Scientist: A lone arginine stands out in this largely uncharged site on our target, a DUF2493 domain-containing protein.

The target sequence is: MKIAIVGSRNYPDLNKVREYVRDLPKGSIVVSGGADGVDETAEDEARKLGLEVISISPEWTKYGKTAGLIRNDLIVATADCVVAFWDGVSRGTKYTIDKAREKNVITQIFNIVN

The starting minibinder is: QEEVEITAPAANVKLLPFYLKLLSSGAKPKKVIVPKSAKYKKDGKEVEVKEALTLTNPGGIKILEVTFNINDDPEKNTITLRLLYEKIQ

The predicted pose of the binder on its target:
């Protein structure tokens, strides 16, 4: 099962990300966007556990300003479900949540109430 | 099938590992019990749940989204479910 783990760059509690990844079933595949914060934490923990990681980085040279959005579209298209660690305000994480809803991808959200 | 959004205090809903197992297994519960402390949102309108409700679907209830709403005060934490059901009892 391919589980995308995405989140706000400044998500406050990265230990929650580590705990989430530690509870993943054996044979889980972590899909990530390669960003700092949530993405990097999820990738690092997944690799420590011996889980496969599919890292989808933005292609800035190829797509310019929209590379992040295109990368997020690919994350949603690749994943069987999306797990978002959202600070309640970041637009990149909201975009990915909205795309998952649009594409009918099962979604779990850790939302910081503001 | 109908879509509903249900928000309840986190203490009234079994926690994260149960929902993770449901998602990874593809299993669908045939009923979900909505406690009195929950809020029910349908077609953009929020309704307070005054009696416990049972949502049923003989083919299984599809859980579309689970949101943990994390508050500065942990006693105010809530969980929100978006799901598809067939009947309310």
């Amino acid at each position: 099962m391919k589980i995308a783990i995405v989140g706000s760059r400044n998500y406050p509690d990265l230990n929650k990300v580590r705990e989430y990844v530690r509870d993943l079933p054996k044979g889980s595949i972590v899909v990530s966007g390669g960003a700092d914060g949530v993405d990097e934490t999820a990738e690092d923990e997944a690799r420590k556990l011996g889980l496969e990681v599919i890292s989808i980085s933005p292609e800035w040279t190829k797509y310019g300003k929209t590379a992040g959005l295109i990368r997020n579209d690919l994350i949603v298209a690749t994943a069987d479900c999306v797990v978002a660690f959202w600070d309640g305000v970041s637009r990149g994480t909201k975009y990915t949540i909205d795309k998952a809803r649009e594409k009918n991808v099962i979604t779990q959200i850790f939302n910081i109430v503001n | 099938q109908e879509e509903v959004e249900i928000t309840a205090p986190a203490a009234n809903v079994k926690l994260l590992p149960f929902y993770l197992k449901l998602l990874s297994s593809g299993a669908k519960p045939k009923k979900v019990i909505v406690p009195k402390s929950a809020k029910y949102k349908k077609d953009g309108k929020e309704v307070e749940v005054k009696e416990a409700l049972t949502l049923t679907n003989p083919g299984g209830i599809k859980i579309l989204e689970v949101t943990f709403n994390i508050n500065d005060d942990p006693e105010k934490n809530t969980i929100t479910l978006r799901l598809l059901y067939e009947k309310i009892q």

How do they meet?

Colleague: Every structure and outcome here is a model's prediction, with no laboratory measurement behind it. The arginine, target R101, sits on a helix and forms a salt bridge with binder E65. Binder residues 64 to 70 form a strand that pairs with the target's through backbone hydrogen bonds to T107, I109, N111 and V113. A binder helix adds packing, with L16 and L20 against target Y20 and L23 against target I106.

Scientist: Each step makes replacements in the incumbent, the best binder so far. What does E65K/N69H do?

Colleague: Predicted binding is much weaker, with no reliable pose. Lysine puts a positive charge where E65 pairs with target R101, and histidine replaces the asparagine that hydrogen-bonds to target N111. Either could be costly.

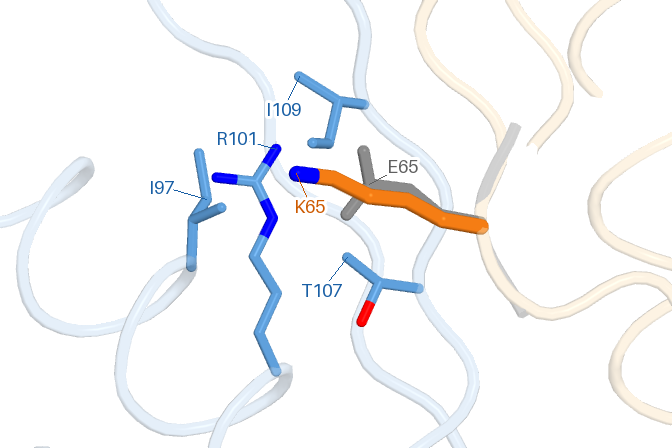
E65K on the earlier pose near target I97, R101, T107 and I109, with the old side chain gray, the new orange and the target blue. Each close-up shows one of several predicted models, with close polar atoms joined by dashes; the discussion ignores those that don't recur across predictions.

Scientist: And I63Y/E65N/I70S?

Colleague: That is computed to be unfavorable, and the binder sits differently. Neutral N65 touches target R101 without a salt bridge. Small, polar S70 pairs with target I109 instead of N111 and V113, suggesting that the strand has slipped. Y63 gains a backbone hydrogen bond to target N104, apparently too little compensation.

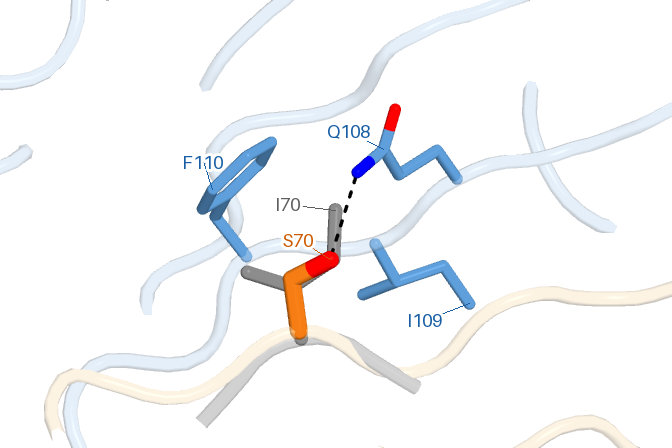
I70S near target Q108, I109 and F110, with the old binder laid onto the new pose.

Scientist: What about L16I/F68M?

Colleague: It is predicted to weaken binding sharply, leaving the placement uncertain. In the incumbent, helix residue L16 and strand residue F68 both rest against target F110. Changing one's branching and removing the other's ring may spoil that shared packing.

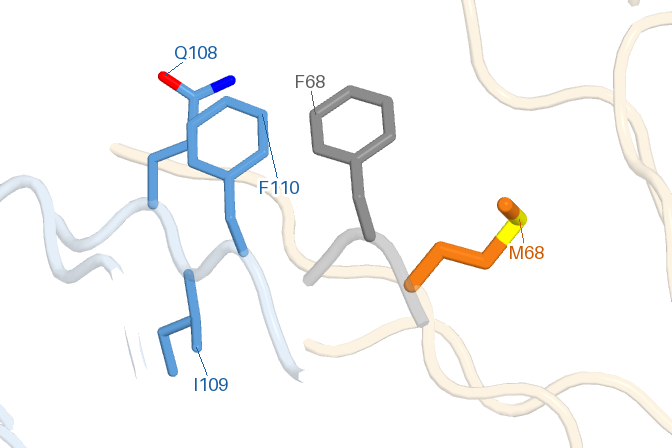
F68M on the earlier pose near target Q108, I109 and F110.

Scientist: How does E65D/F68L/I70A fare?

Colleague: Predicted binding is greatly reduced, and no dependable pose emerges. Aspartate keeps the charge but has less reach toward target R101. Leucine and alanine offer less surface where F68 and I70 cover target F110. The effects cannot be separated.

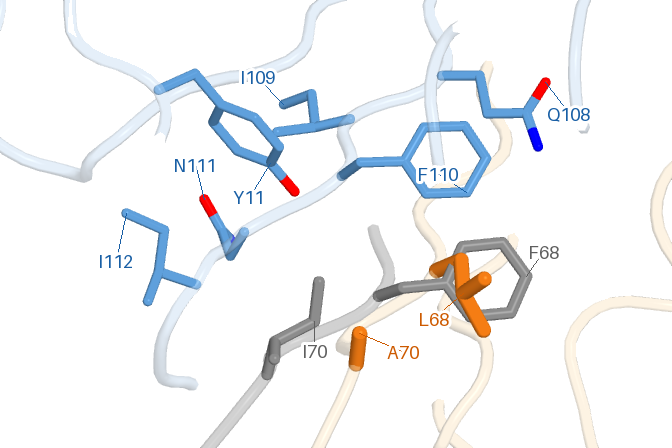
F68L and I70A near target Y11 and Q108 through I112.

Scientist: Next is L16A/I63V/E65A.

Colleague: This is computed to be highly unfavorable, without a trustworthy pose. I63 only grazes target I106, so I suspect the alanines, which remove the side chain packed on target Y20 and F110 and the charge facing target R101.

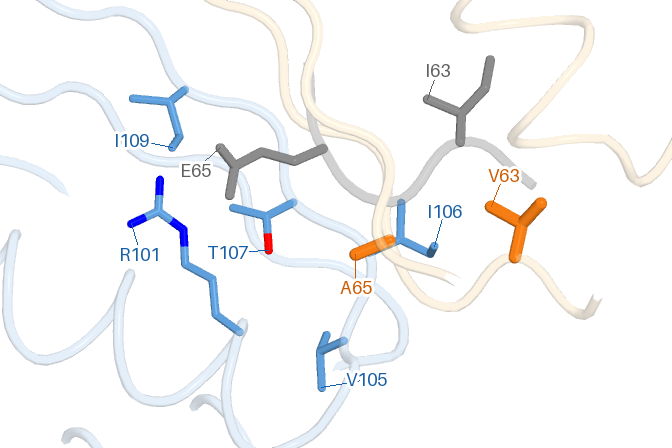
E65A and I63V on the earlier pose near target R101, V105, I106, T107 and I109.

Scientist: What happens with I63L/E65W?

Colleague: Predicted binding is far weaker, and the model cannot place the binder with confidence. The change at 63 is conservative. Tryptophan can stack against arginine, but it forms no salt bridge and may be too bulky for E65's place beside target T107 and I109.

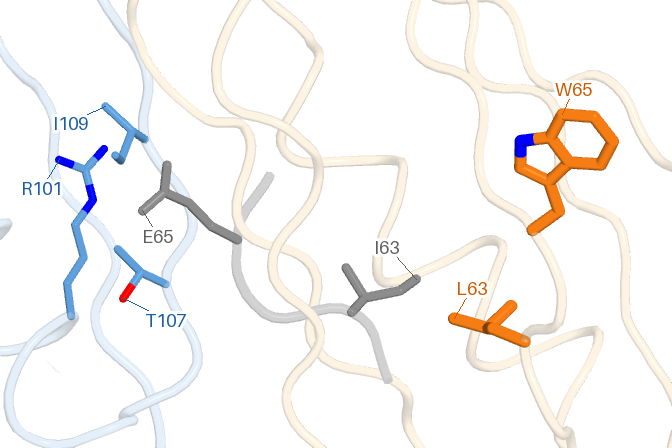
E65W and I63L on the earlier pose near target R101, T107 and I109.

Scientist: And L64F/E65F?

Colleague: The pair is predicted to weaken binding severely, with no credible pose. L64 binds target T107 through its backbone, so a ring there has no obvious contact to improve. F65 again gives up the charge that complements target R101.

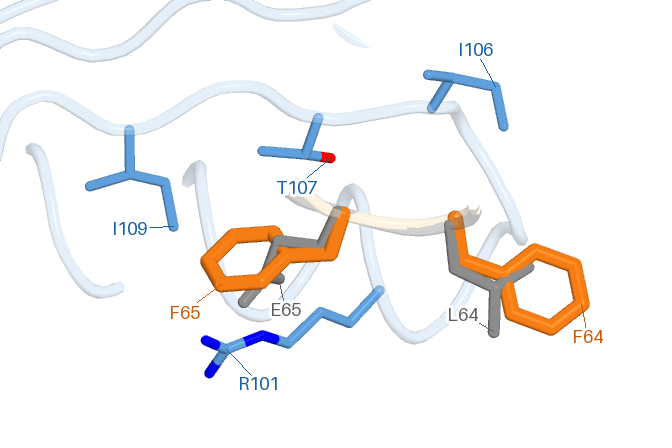
E65F and L64F on the earlier pose near target R101, I106, T107 and I109.

Scientist: Where does L16M/F68L/I70M lead?

Colleague: Predicted binding is reduced, and the pose shifts. The backbone bonds at 68 and 70 survive, as does their packing on target F110. But L68 loses target Q108, M70 loses target I112, and M16 leaves target Y20 and F110 to merely brush Q108. Shape seems to matter, since all three remain hydrophobic.

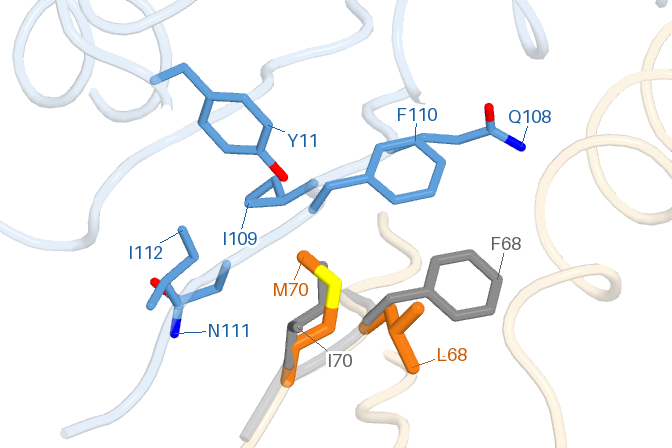
I70M and F68L near target Y11 and Q108 through I112.

Scientist: What of K62L/I63V/E65A?

Colleague: Predicted binding is much weaker, and the pose is unresolved. K62 and I63 have only glancing contact with target I106, so losing the salt bridge to target R101 is the likelier cause, though it is not isolated.

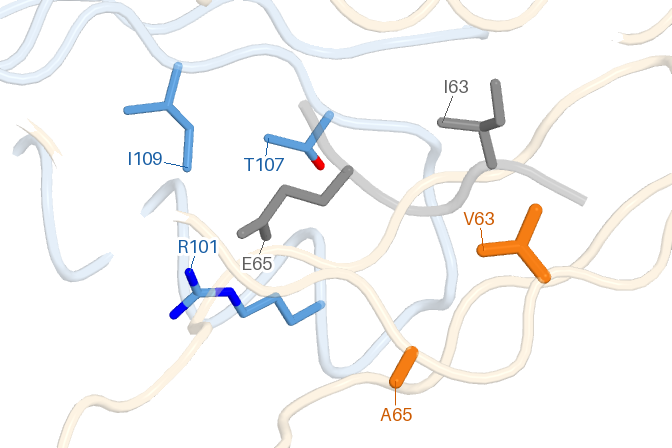
E65A and I63V on the earlier pose near target R101, T107 and I109.

Scientist: Then comes L23M/E65H/V66I.

Colleague: That is computed to be unfavorable, in a different pose. M23 keeps the contact with target I106, and H65 lies against target R101 without a salt bridge. I66 picks up I106 and keeps its backbone bond to target T107, but loses the one to I109, so the strand pairing looks less complete.

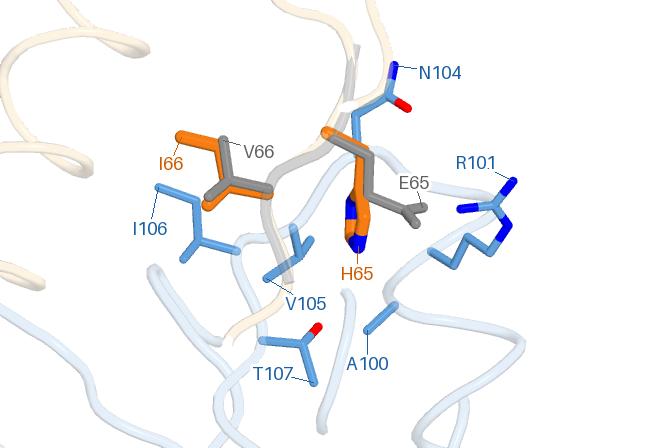
E65H and V66I near target A100, R101 and N104 through T107, with the old binder laid onto the new pose.

Scientist: What does L53K/D72K do?

Colleague: Predicted binding is improved, and this becomes the incumbent. Neither position, 53 on another strand or 72 in a loop, touches the target consistently before or after. The binder becomes more positive, but the contacts do not explain the gain.

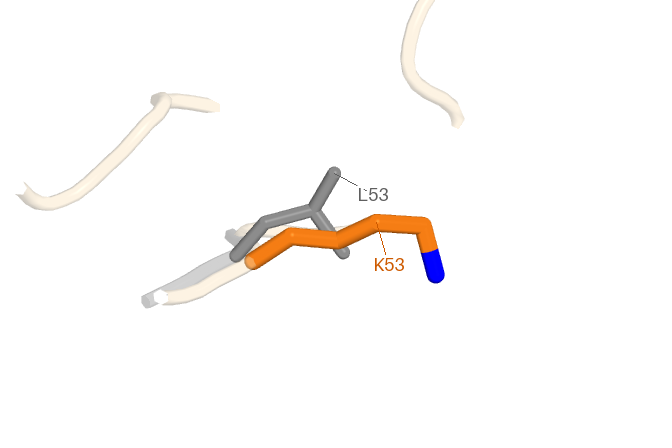
L53K, with no target residue close enough to draw.

Scientist: With those lysines in place, how about L64K/V66I/I70P?

Colleague: It is predicted to weaken binding greatly. K64 and I66 keep their backbone bonds, and I66 adds contact with target Q108. P70 lies against target N111, I112 and V113, but the backbone bonds to N111 and V113 vanish. Proline lacks an amide hydrogen and restricts the backbone, so it probably frays this end of the pairing.

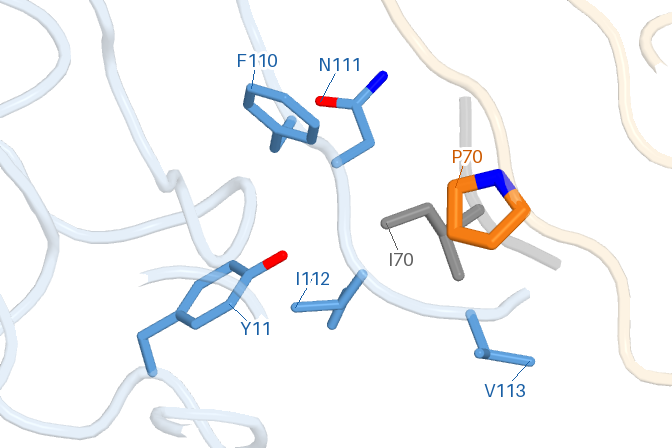
I70P near target Y11 and F110 through V113.

Scientist: And L20I/S24V/F68W?

Colleague: Predicted binding is stronger, so all three carry forward. On the helix, I20 keeps target Y20 and adds D23, while V24 reaches target M1, I3 and P25, where serine has no lasting contact. W68 keeps its backbone bonds and covers target Q108 as well as F110. Broader hydrophobic packing plausibly helps, though no single replacement can take the credit.

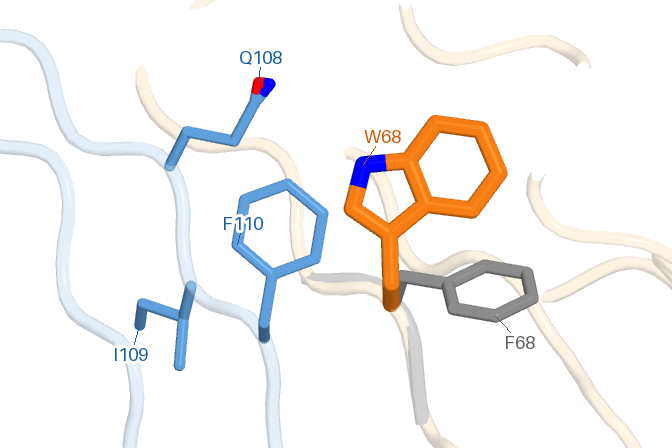
F68W near target Q108, I109 and F110.

Scientist: What follows from S37N/W68F?

Colleague: This is computed to be very unfavorable, with no reliable pose. Position 68 returns to a smaller ring against target Q108 and F110, but phenylalanine supports a pose in earlier incumbents. S37, on another strand, has no regular target contact. The contacts leave so large a drop unexplained.

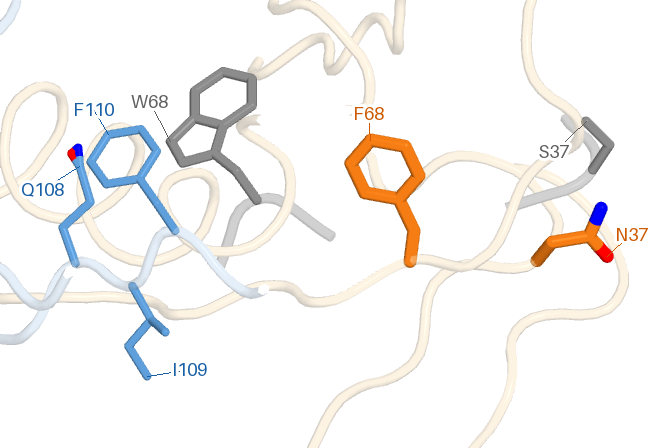
W68F and S37N on the earlier pose near target Q108, I109 and F110.

Scientist: How about Y19V/I70L/R82E?

Colleague: Predicted binding is weaker. V19, like the tyrosine, only skims target Q108. E82 removes a like charge near target R101 but gains no stable contact. L70 keeps its backbone bonds and target F110, and adds target K16. Next door, binder N69 trades its hydrogen bond to target N111 for contact with V113, which may account for the loss.

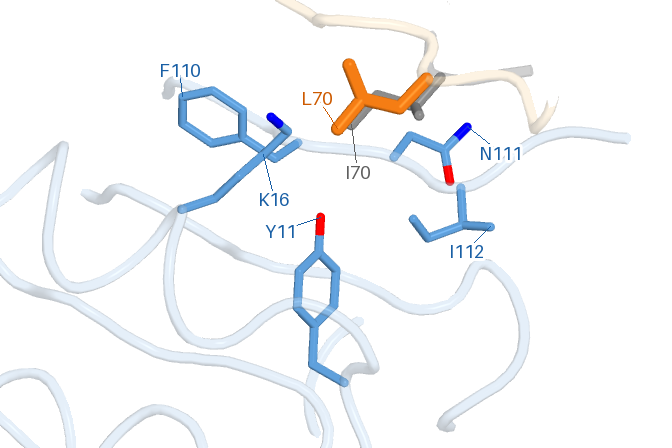
I70L near target Y11, K16, F110, N111 and I112.

Scientist: And V24M/I33P/W68F?

Colleague: That is predicted to strengthen binding, making it the incumbent. The longer M24 keeps target M1 and exchanges I3 and P25 for C81. F68 retains its backbone bonds and target F110 but gives up Q108, which binder I20 now touches instead of target Y20 and D23. Binder L16 loses F110, and position 33 stays clear of the target. The helix may fit better this way, but the cause is not isolated. W68F appears here too, so it is unlikely to explain the drop with S37N/W68F by itself.

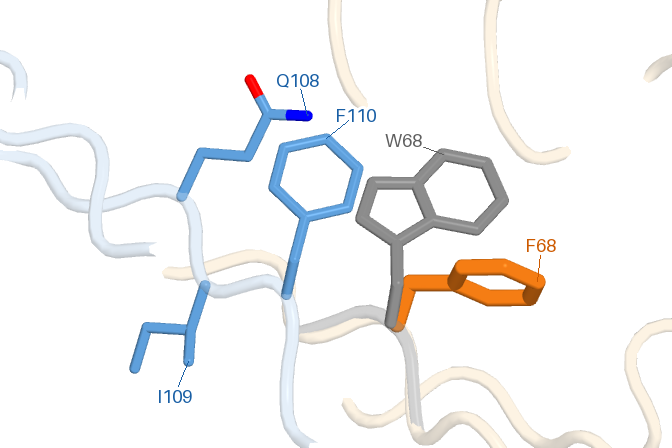
W68F near target Q108, I109 and F110.

Scientist: Which design is best overall?

Colleague: This last one, carrying L20I/S24M/I33P/L53K/D72K. Its predicted binding is far stronger than the starting design's, and its interface is modelled with confidence.

Its sequence is: QEEVEITAPAANVKLLPFYIKLLMSGAKPKKVPVPKSAKYKKDGKEVEVKEAKTLTNPGGIKILEVTFNINKDPEKNTITLRLLYEKIQ

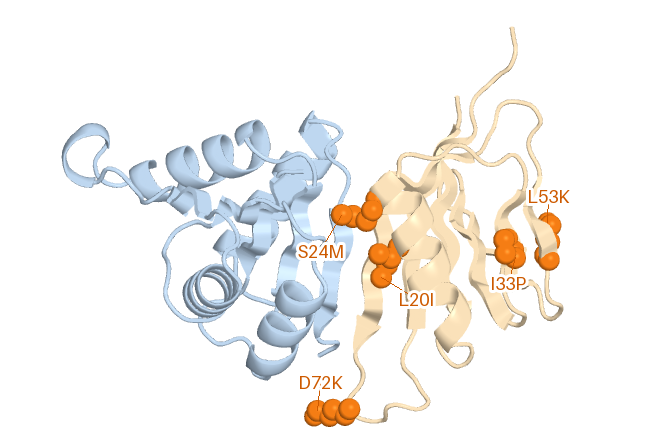
The final complex, with the target pale blue, the binder pale orange and side chains that differ from the start as orange spheres.

Scientist: So what does this target want from a binder?

Colleague: The predictions favor an intact strand, with binder positions 64, 66, 68 and 70 hydrogen-bonded to the target backbone from T107 to V113. They favor glutamate at 65 facing target R101, an aromatic ring at 68 on target F110, asparagine at 69 for target N111, and isoleucine at 70. On the helix, they favor hydrophobic side chains at 20 and 23 against target Q108 and I106, and at 24 toward target M1 and C81. The lysines at 53 and 72 help as a pair, for reasons unknown.

They argue against proline at 70, small residues there, and non-aromatic ones at 68. Every variant that replaces E65 also has weaker predicted binding, even with aspartate. All of these replacements come with others, so they are patterns across steps, and the most consistent is to keep the glutamate opposite the target's arginine.